Nanobody design against an Enterobacteriaceae tail fiber assembly protein

Target, the tail fiber assembly protein: MFKDGAVIKRIYTADEQQQQAESQKAALLSEAESVIQPLERAVRLNMATDEERSRLEAWERYSVLVSRVDPGKS

Starting nanobody (VHH): ELQLVESGGGLVQAGGSLTVSCAASGRFFSLHSMAWSRQAPGKERELVAGISRDGSTFYADTVKGRFTISRDNAKNTLYLQMNSLKPEDTAMYYCAAEPYGLSRKLSLYDYWGQGTQVTVSG

In silico complex, binder last:
Amino acid sequence: MFKDGAVIKRIYTADEQQQQAESQKAALLSEAESVIQPLERAVRLNMATDEERSRLEAWERYSVLVSRVDPGKS
Amino acid sequence: ELQLVESGGGLVQAGGSLTVSCAASGRFFSLHSMAWSRQAPGKERELVAGISRDGSTFYADTVKGRFTISRDNAKNTLYLQMNSLKPEDTAMYYCAAEPYGLSRKLSLYDYWGQGTQVTVSG
């Protein structure tokens, strides 16, 4: 329910918070894969710009860090 | 997705100060470089300030010395303290995030909030 344009946040249990973190982690990894796959293809085919190579490296590092987050840890 | 929600906008007189905040959902805020951008009526969106994961910052020349960007990773929150406000600072202010690096290019920011309006009268 919105009030004055602000979102009123629910209070979540520990189990619900862990499930939300697991869902967010999966979503972020899926987004990263969607960005990485075409960039990897461009690099493999020697068609990538310098900007695309840098973006690929950034997203690869990010995906590794996201994958290492423990959703059971607050 | 990283969800970003800005708050703290409002009406302020020229010469005044205002802090805007951006809250990030979940537990992944600390993995991102963050930035504030703004869009004034009839103008293109521009980056105002950015802050890396490790605390390195940049500022647009038009706000340097007046604005301070900061982040609190424990609270998943980004801040912009705006001092010595001018009517020219009137704009919708947007929070943005990108993975890992800190960029001065708008197109490299992948997650965006809905914005908070700052209006400077006088």

The site is a mostly helical surface, where the target's Leu28, Trp59, Tyr62, Leu65 and Val66 offer hydrophobic packing and its Glu31, Glu51 and Arg55 offer charge. In the starting binder's CDR1 loop, Arg27 reaches target Ala21 and the backbone of Pro71 and Lys73, Phe28 lies among target Gln24, Lys25, Leu28, Val66 and Val69, and Leu31 and His32 meet target Tyr62. In CDR3, Pro99 and Tyr100 cover the target helix around Ala58 and Tyr62, while Lys105 and Asp110 form salt bridges with target Glu51 and Arg55, respectively.

Residues are numbered sequentially along each chain, without an antibody numbering scheme. Every structure and outcome here is a computed view of the interface, not a laboratory measurement.

1. Y109F, in CDR3, is predicted to bind better than the starting design. The mutation removes a hydroxyl, and neither ring has a lasting contact with the target. Nearby, binder Lys105 loses its salt bridge to target Glu51, which instead gains a hydrogen bond from Ser107 and packing from Leu108. Binder Asp110 adds a hydrogen bond to target Trp59. The benefit is probably indirect, through the way the loop settles. This candidate becomes the working design.

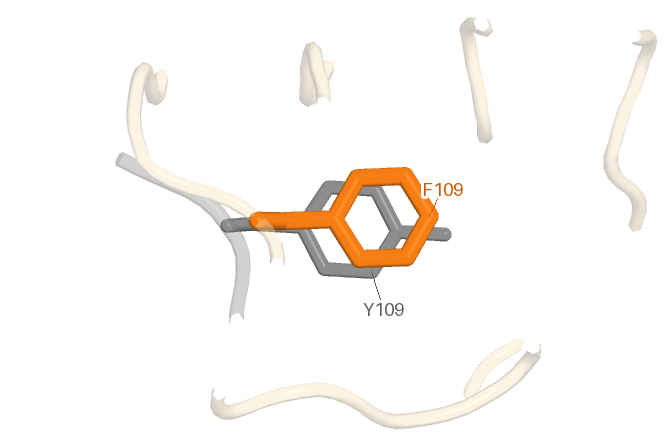
Y109F, with the old side chain gray and the new one orange; target residues, blue in the close-ups, are too distant to appear here. Dashes in these pictures mark polar contacts in a single prediction; the description keeps to bonds found in a majority of the models.

2. The CDR3 pair E98R and K105R is favored by the calculation. Binder Glu98 has no steady partner on the target, whereas Arg98 hydrogen bonds to both the side chain and backbone of target Ser54. Arg105 only grazes target Asp50 and Glu51, replacing a lysine that is by now disengaged. Arginine's reach and hydrogen bond donors make position 98 a plausible source of the gain, but the mutations are not tested separately. Both are carried forward.

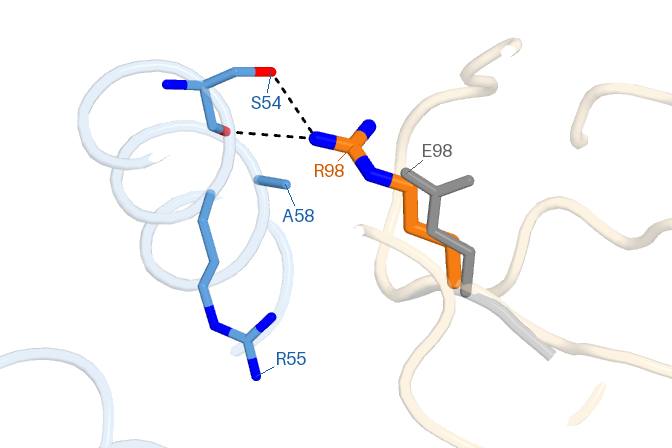
E98R, shown with target Ser54, Arg55 and Ala58.

3. R27S with F28L, both in CDR1, is predicted to diminish binding. Binder Ser27 packs and hydrogen bonds with target Gln24, but lacks the arginine's reach to Ala21 and Pro71. The smaller leucine keeps target Leu28 and Val66 while giving up Gln24, Lys25 and Val69. Hydrogen bonds from binder His32 to target Tyr62 and from binder Arg98 to target Ser54 also disappear, suggesting a disturbance beyond the mutated positions. The working design is unchanged.

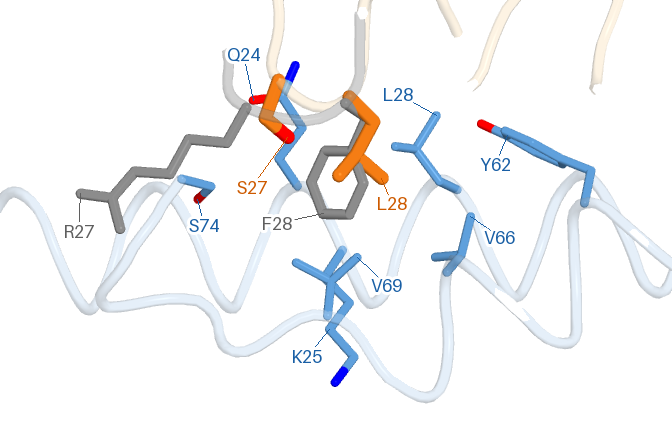
R27S and F28L, with target residues including Gln24, Leu28, Tyr62 and Val66.

4. H32F in CDR1, F58Y in CDR2 and F109W in CDR3 are together predicted to bind far worse. Binder Phe32 still rests against target Tyr62 but cannot make the histidine's hydrogen bond. Binder positions 58 and 109 have no lasting target contact before or after. Some packing is gained, including binder Arg53 on target Leu65, but Phe28 leaves target Val66, and Arg27 and Arg98 lose their bonds to the target backbone. This candidate alone cannot assign the cost to one mutation, and it is set aside.

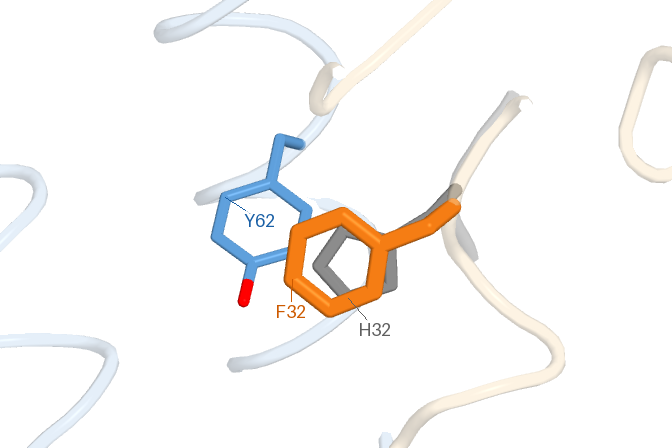
H32F beside target Tyr62.

5. The calculation disfavors G26D and F28L in CDR1 combined with S107R in CDR3. Binder position 26 trades a glancing contact with target Gln24 for one with Leu28. The new leucine again covers less of the target than phenylalanine, and binder Arg27 loses its backbone hydrogen bond to target Gln24. Arg107 replaces the serine's hydrogen bond to target Glu51 with a salt bridge, but any benefit appears too small to offset the other changes. None is kept.

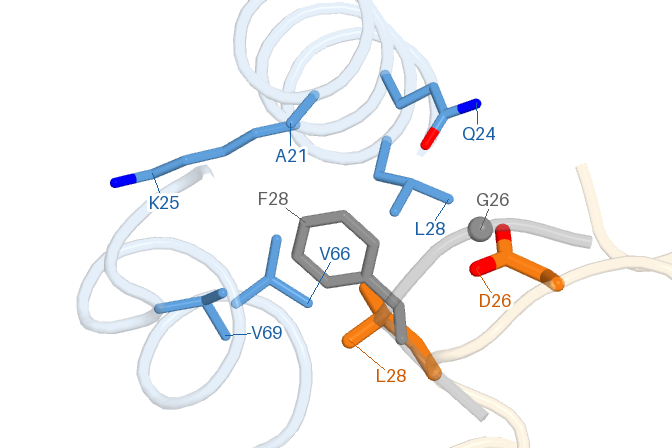
G26D and F28L, with target residues including Gln24, Leu28, Val66 and Val69.

6. R27Q in CDR1, with P99I and D110F in CDR3, is strongly disfavored by the calculation. The candidate has no reliable modelled position on the target, so only the old contacts can be read. Binder Arg27 reaches target Ala21 and Pro71, Pro99 fits against target Trp59 and Tyr62, and Asp110 pairs with target Arg55 and Trp59. Losing the proline's rigidity or the aspartate's charge could each be costly, though neither is isolated. The working design stands.

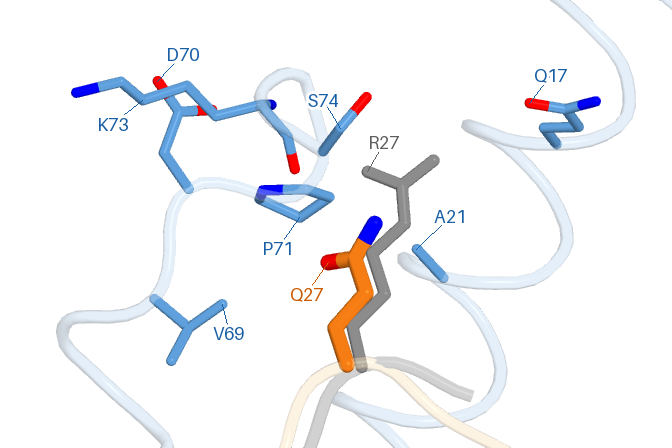
R27Q laid onto the earlier design's pose, with target residues including Ala21, Pro71 and Lys73.

7. H32F alone is predicted to diminish binding sharply. The binder's new ring keeps the packing on target Tyr62 and loses the hydrogen bond to it. Binder Arg27 also releases target Pro71, and Tyr111 stops packing on target Glu31. In return, Arg27 packs on target Gln24 and Tyr100 hydrogen bonds to target Arg61. With the rest of CDR1 as it stands, histidine seems to seat the loop better, and it stays.

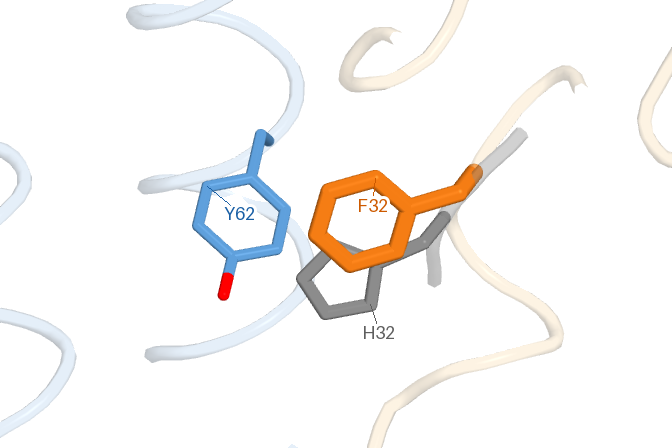
The single mutation H32F, with target Tyr62.

8. With F28T in CDR1, the nanobody is predicted to bind much worse. Threonine touches target Leu28 and Tyr62, leaving the phenylalanine's other partners, Gln24, Lys25, Val66 and Val69. Neighbouring binder Arg27 loses target Ala21 and Pro71, and bonds to Gln24 through its side chain instead of its backbone. A short, polar residue probably suits this largely hydrophobic patch poorly. The mutation is dropped.

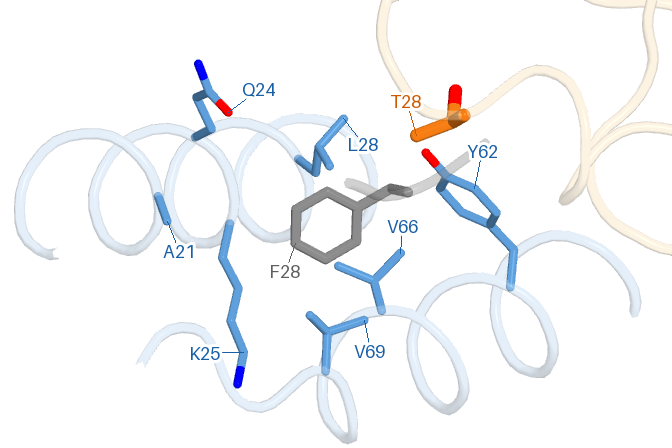
F28T, with target residues including Gln24, Leu28, Tyr62 and Val66.

9. F28I in CDR1, plus Y100Q and L108D in CDR3, is heavily disfavored by the calculation. No dependable binding arrangement emerges. The mutations remove the binder's aromatic ring at 28 and the tyrosine that lies across target Ala58, Arg61 and Leu65. They also put an acid where Leu108 packs against target Glu51. Lost packing and charge repulsion are both plausible causes, and the working design takes none of the three.

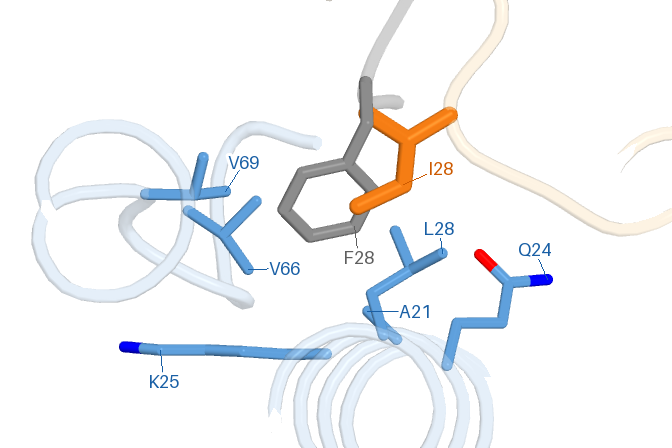
F28I, with target residues including Lys25, Leu28, Val66 and Val69.

10. F28L by itself is predicted to bind worse. Of the phenylalanine's partners, the binder's leucine retains only target Leu28 and Val66. Binder Arg27 loses its hydrogen bonds with target Gln24 and Pro71, and His32 loses its bond to target Tyr62. In this version of CDR1, the larger ring appears to help position its neighbours. Phe28 is retained.

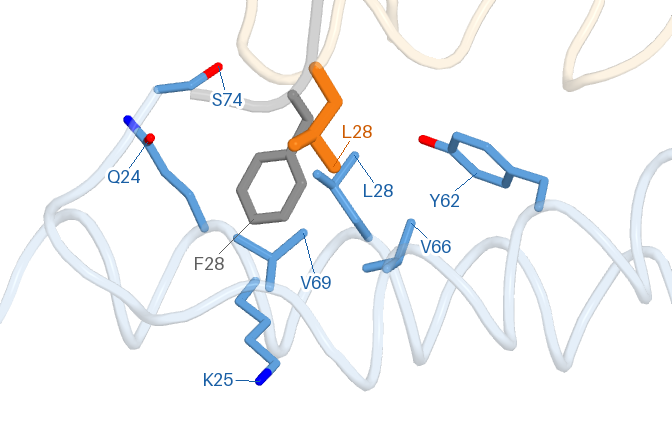
F28L, with target residues including Gln24, Leu28, Val66 and Val69.

11. R27S, F28L and H32F together are predicted to boost binding. Binder Ser27 gives up the arginine's contacts with target Ala21, Gln24 and Pro71 and hydrogen bonds to target Tyr62, against which Phe32 packs. Binder Leu28 rests on target Leu28. Elsewhere, Pro99 gains target Ala58 and Tyr111 loses packing on target Glu31. Only H32F separates this from candidate 3, so a mutation that is costly alone helps in this setting. A reasonable inference is that Ser27 takes over the histidine's polar role, leaving position 32 free to be hydrophobic. All three enter the working design.

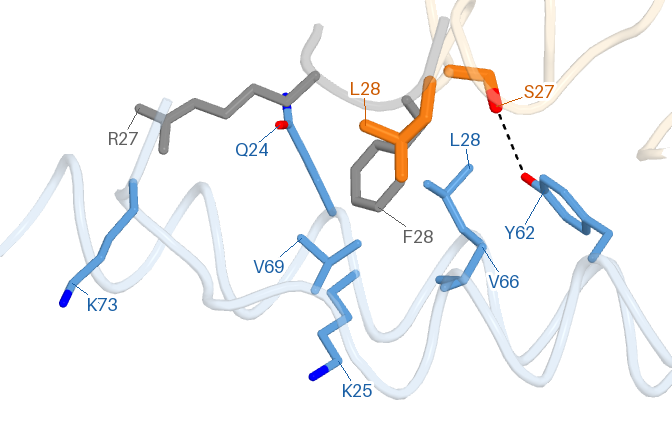
R27S and F28L, with target residues including Leu28, Tyr62, Val66 and Lys73.

12. S30D, in CDR1, leaves predicted binding about the same. Neither serine nor aspartate holds a steady contact with the target, which may be why the added charge matters so little. The working design keeps Ser30.

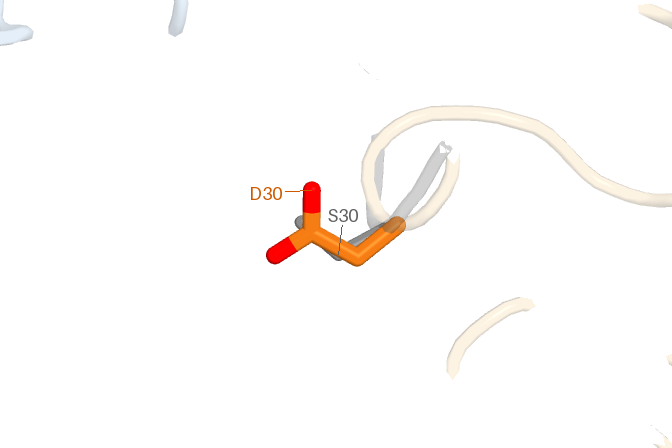
S30D, with no target residue near enough to be drawn.

13. The calculation strongly disfavors P99Y in CDR3. Binder Pro99 nestles against target Ala58, Trp59 and Tyr62, whereas the tyrosine candidate cannot be placed with confidence. The bulky ring may not fit there, or the loop may depend on proline's constrained backbone. Proline stays.

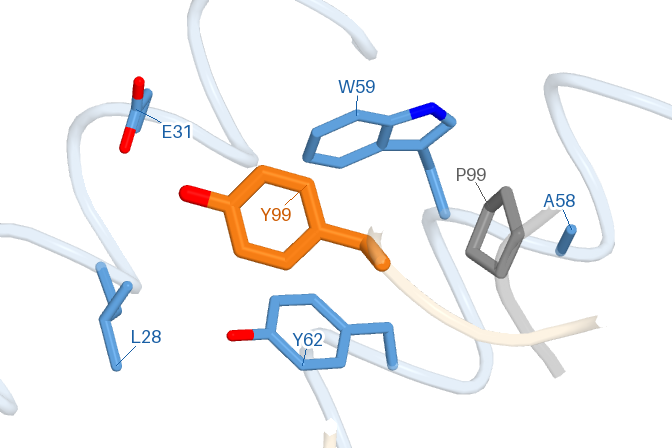
P99Y, with target Leu28, Glu31, Ala58, Trp59 and Tyr62.

14. F32H in CDR1 with R53S in CDR2 is predicted to bind far worse. The restored histidine packs on target Tyr62 without hydrogen bonding to it, and binder Ser27 loses its own bond to that tyrosine. Ser53 lacks the arginine's faint contact with target Leu65, and binder Arg98 releases target Ser54. As in candidate 3, histidine seems a poor companion for binder Ser27 and Leu28, although R53S may share the cost. Neither mutation is adopted.

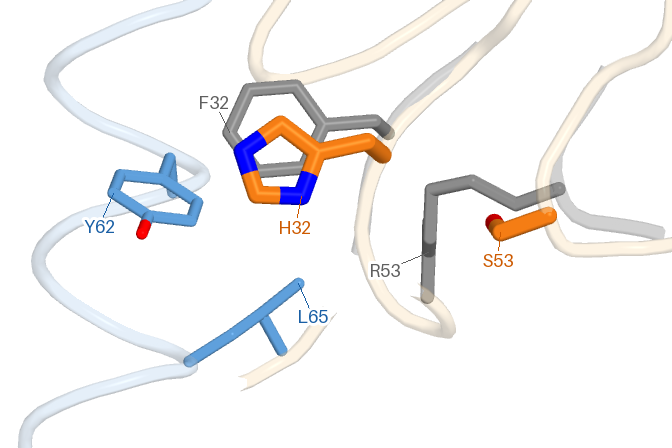
F32H and R53S, with target Tyr62 and Leu65.

15. The CDR1 reversion S27R is predicted to diminish binding greatly. Arginine packs on target Gln24 in place of the serine's hydrogen bond to Tyr62. Binder Arg98 and Tyr111 lose hydrogen bonds to target Ser54 and Glu31, respectively, while Tyr100 gains one to target Arg61. This supports the idea that a loop carrying Phe32 relies on Ser27 as the tyrosine's polar partner. Serine is kept.

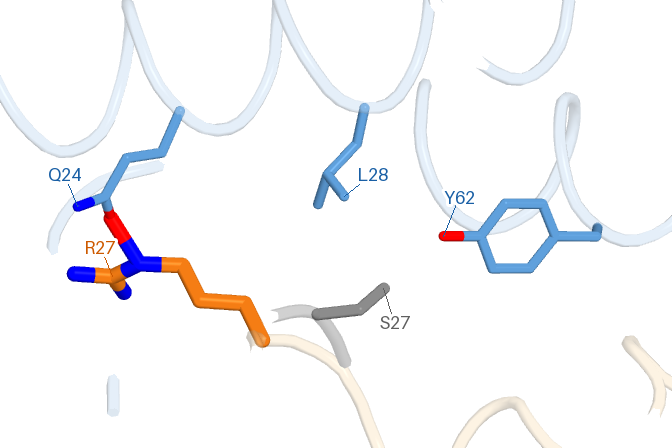
S27R, with target Gln24, Leu28 and Tyr62.

16. L28N, in CDR1, is strongly disfavored by the calculation. The binder's leucine packs against target Leu28, while the asparagine candidate finds no trustworthy placement. The two side chains are similar in size, so the loss of hydrophobic character is the likely cause. The working design is unchanged.

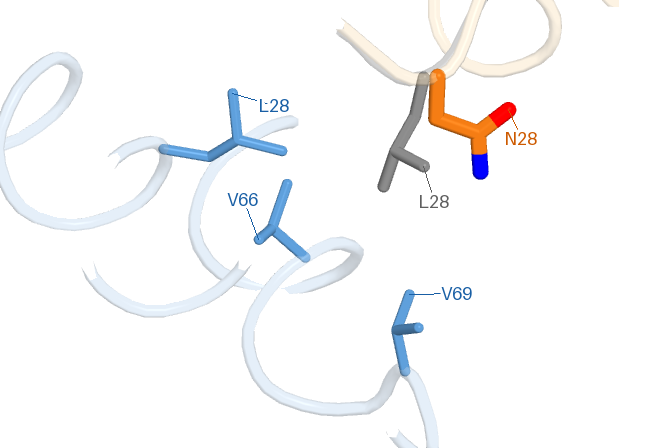
L28N laid onto the earlier design's pose, with target Leu28, Val66 and Val69.

The best design overall is candidate 11, carrying R27S, F28L, H32F, E98R, K105R and Y109F. It is predicted to bind far better than the start, and its interface is modelled with confidence.

Final sequence: ELQLVESGGGLVQAGGSLTVSCAASGSLFSLFSMAWSRQAPGKERELVAGISRDGSTFYADTVKGRFTISRDNAKNTLYLQMNSLKPEDTAMYYCAARPYGLSRRLSLFDYWGQGTQVTVSG

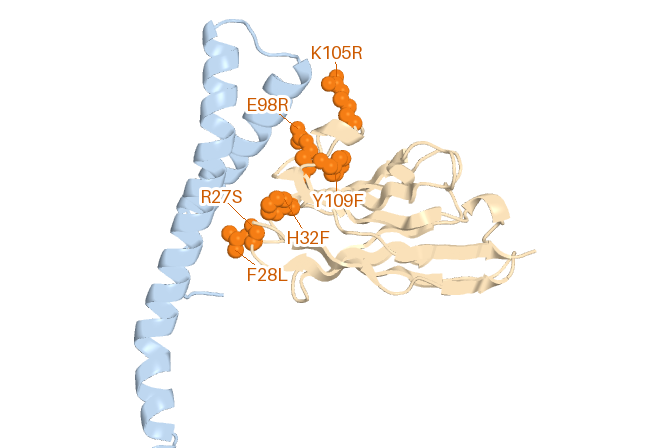
The whole final complex, with the target pale blue, the binder pale orange and the side chains that differ from the start as orange spheres.

The predictions favor a binder that gives target Tyr62 both hydrophobic packing and a hydrogen bond. In the best arrangement, binder Leu31, Phe32 and Pro99 supply the packing and Ser27 the bond. Binder position 28 needs a hydrophobic side chain against target Leu28: phenylalanine is preferred alongside Arg27 and His32, while leucine serves alongside Ser27 and Phe32. These CDR1 positions are best varied as a group, since single mutations can misrepresent the combination.

In CDR3, the favored design has a compact proline at 99, a tyrosine at 100 across target Ala58, Arg61 and Leu65, and an aspartate at 110 facing target Arg55 and Trp59. Binder Arg98, Ser107 and Tyr111 hydrogen bond to target Ser54, Glu51 and Glu31, respectively, and Leu108 adds packing, though their separate contributions are untested. The predictions argue against a polar residue at binder position 28, a bulky one at 99, and any pairing of positions 27 and 32 that leaves target Tyr62 without its hydrogen bond.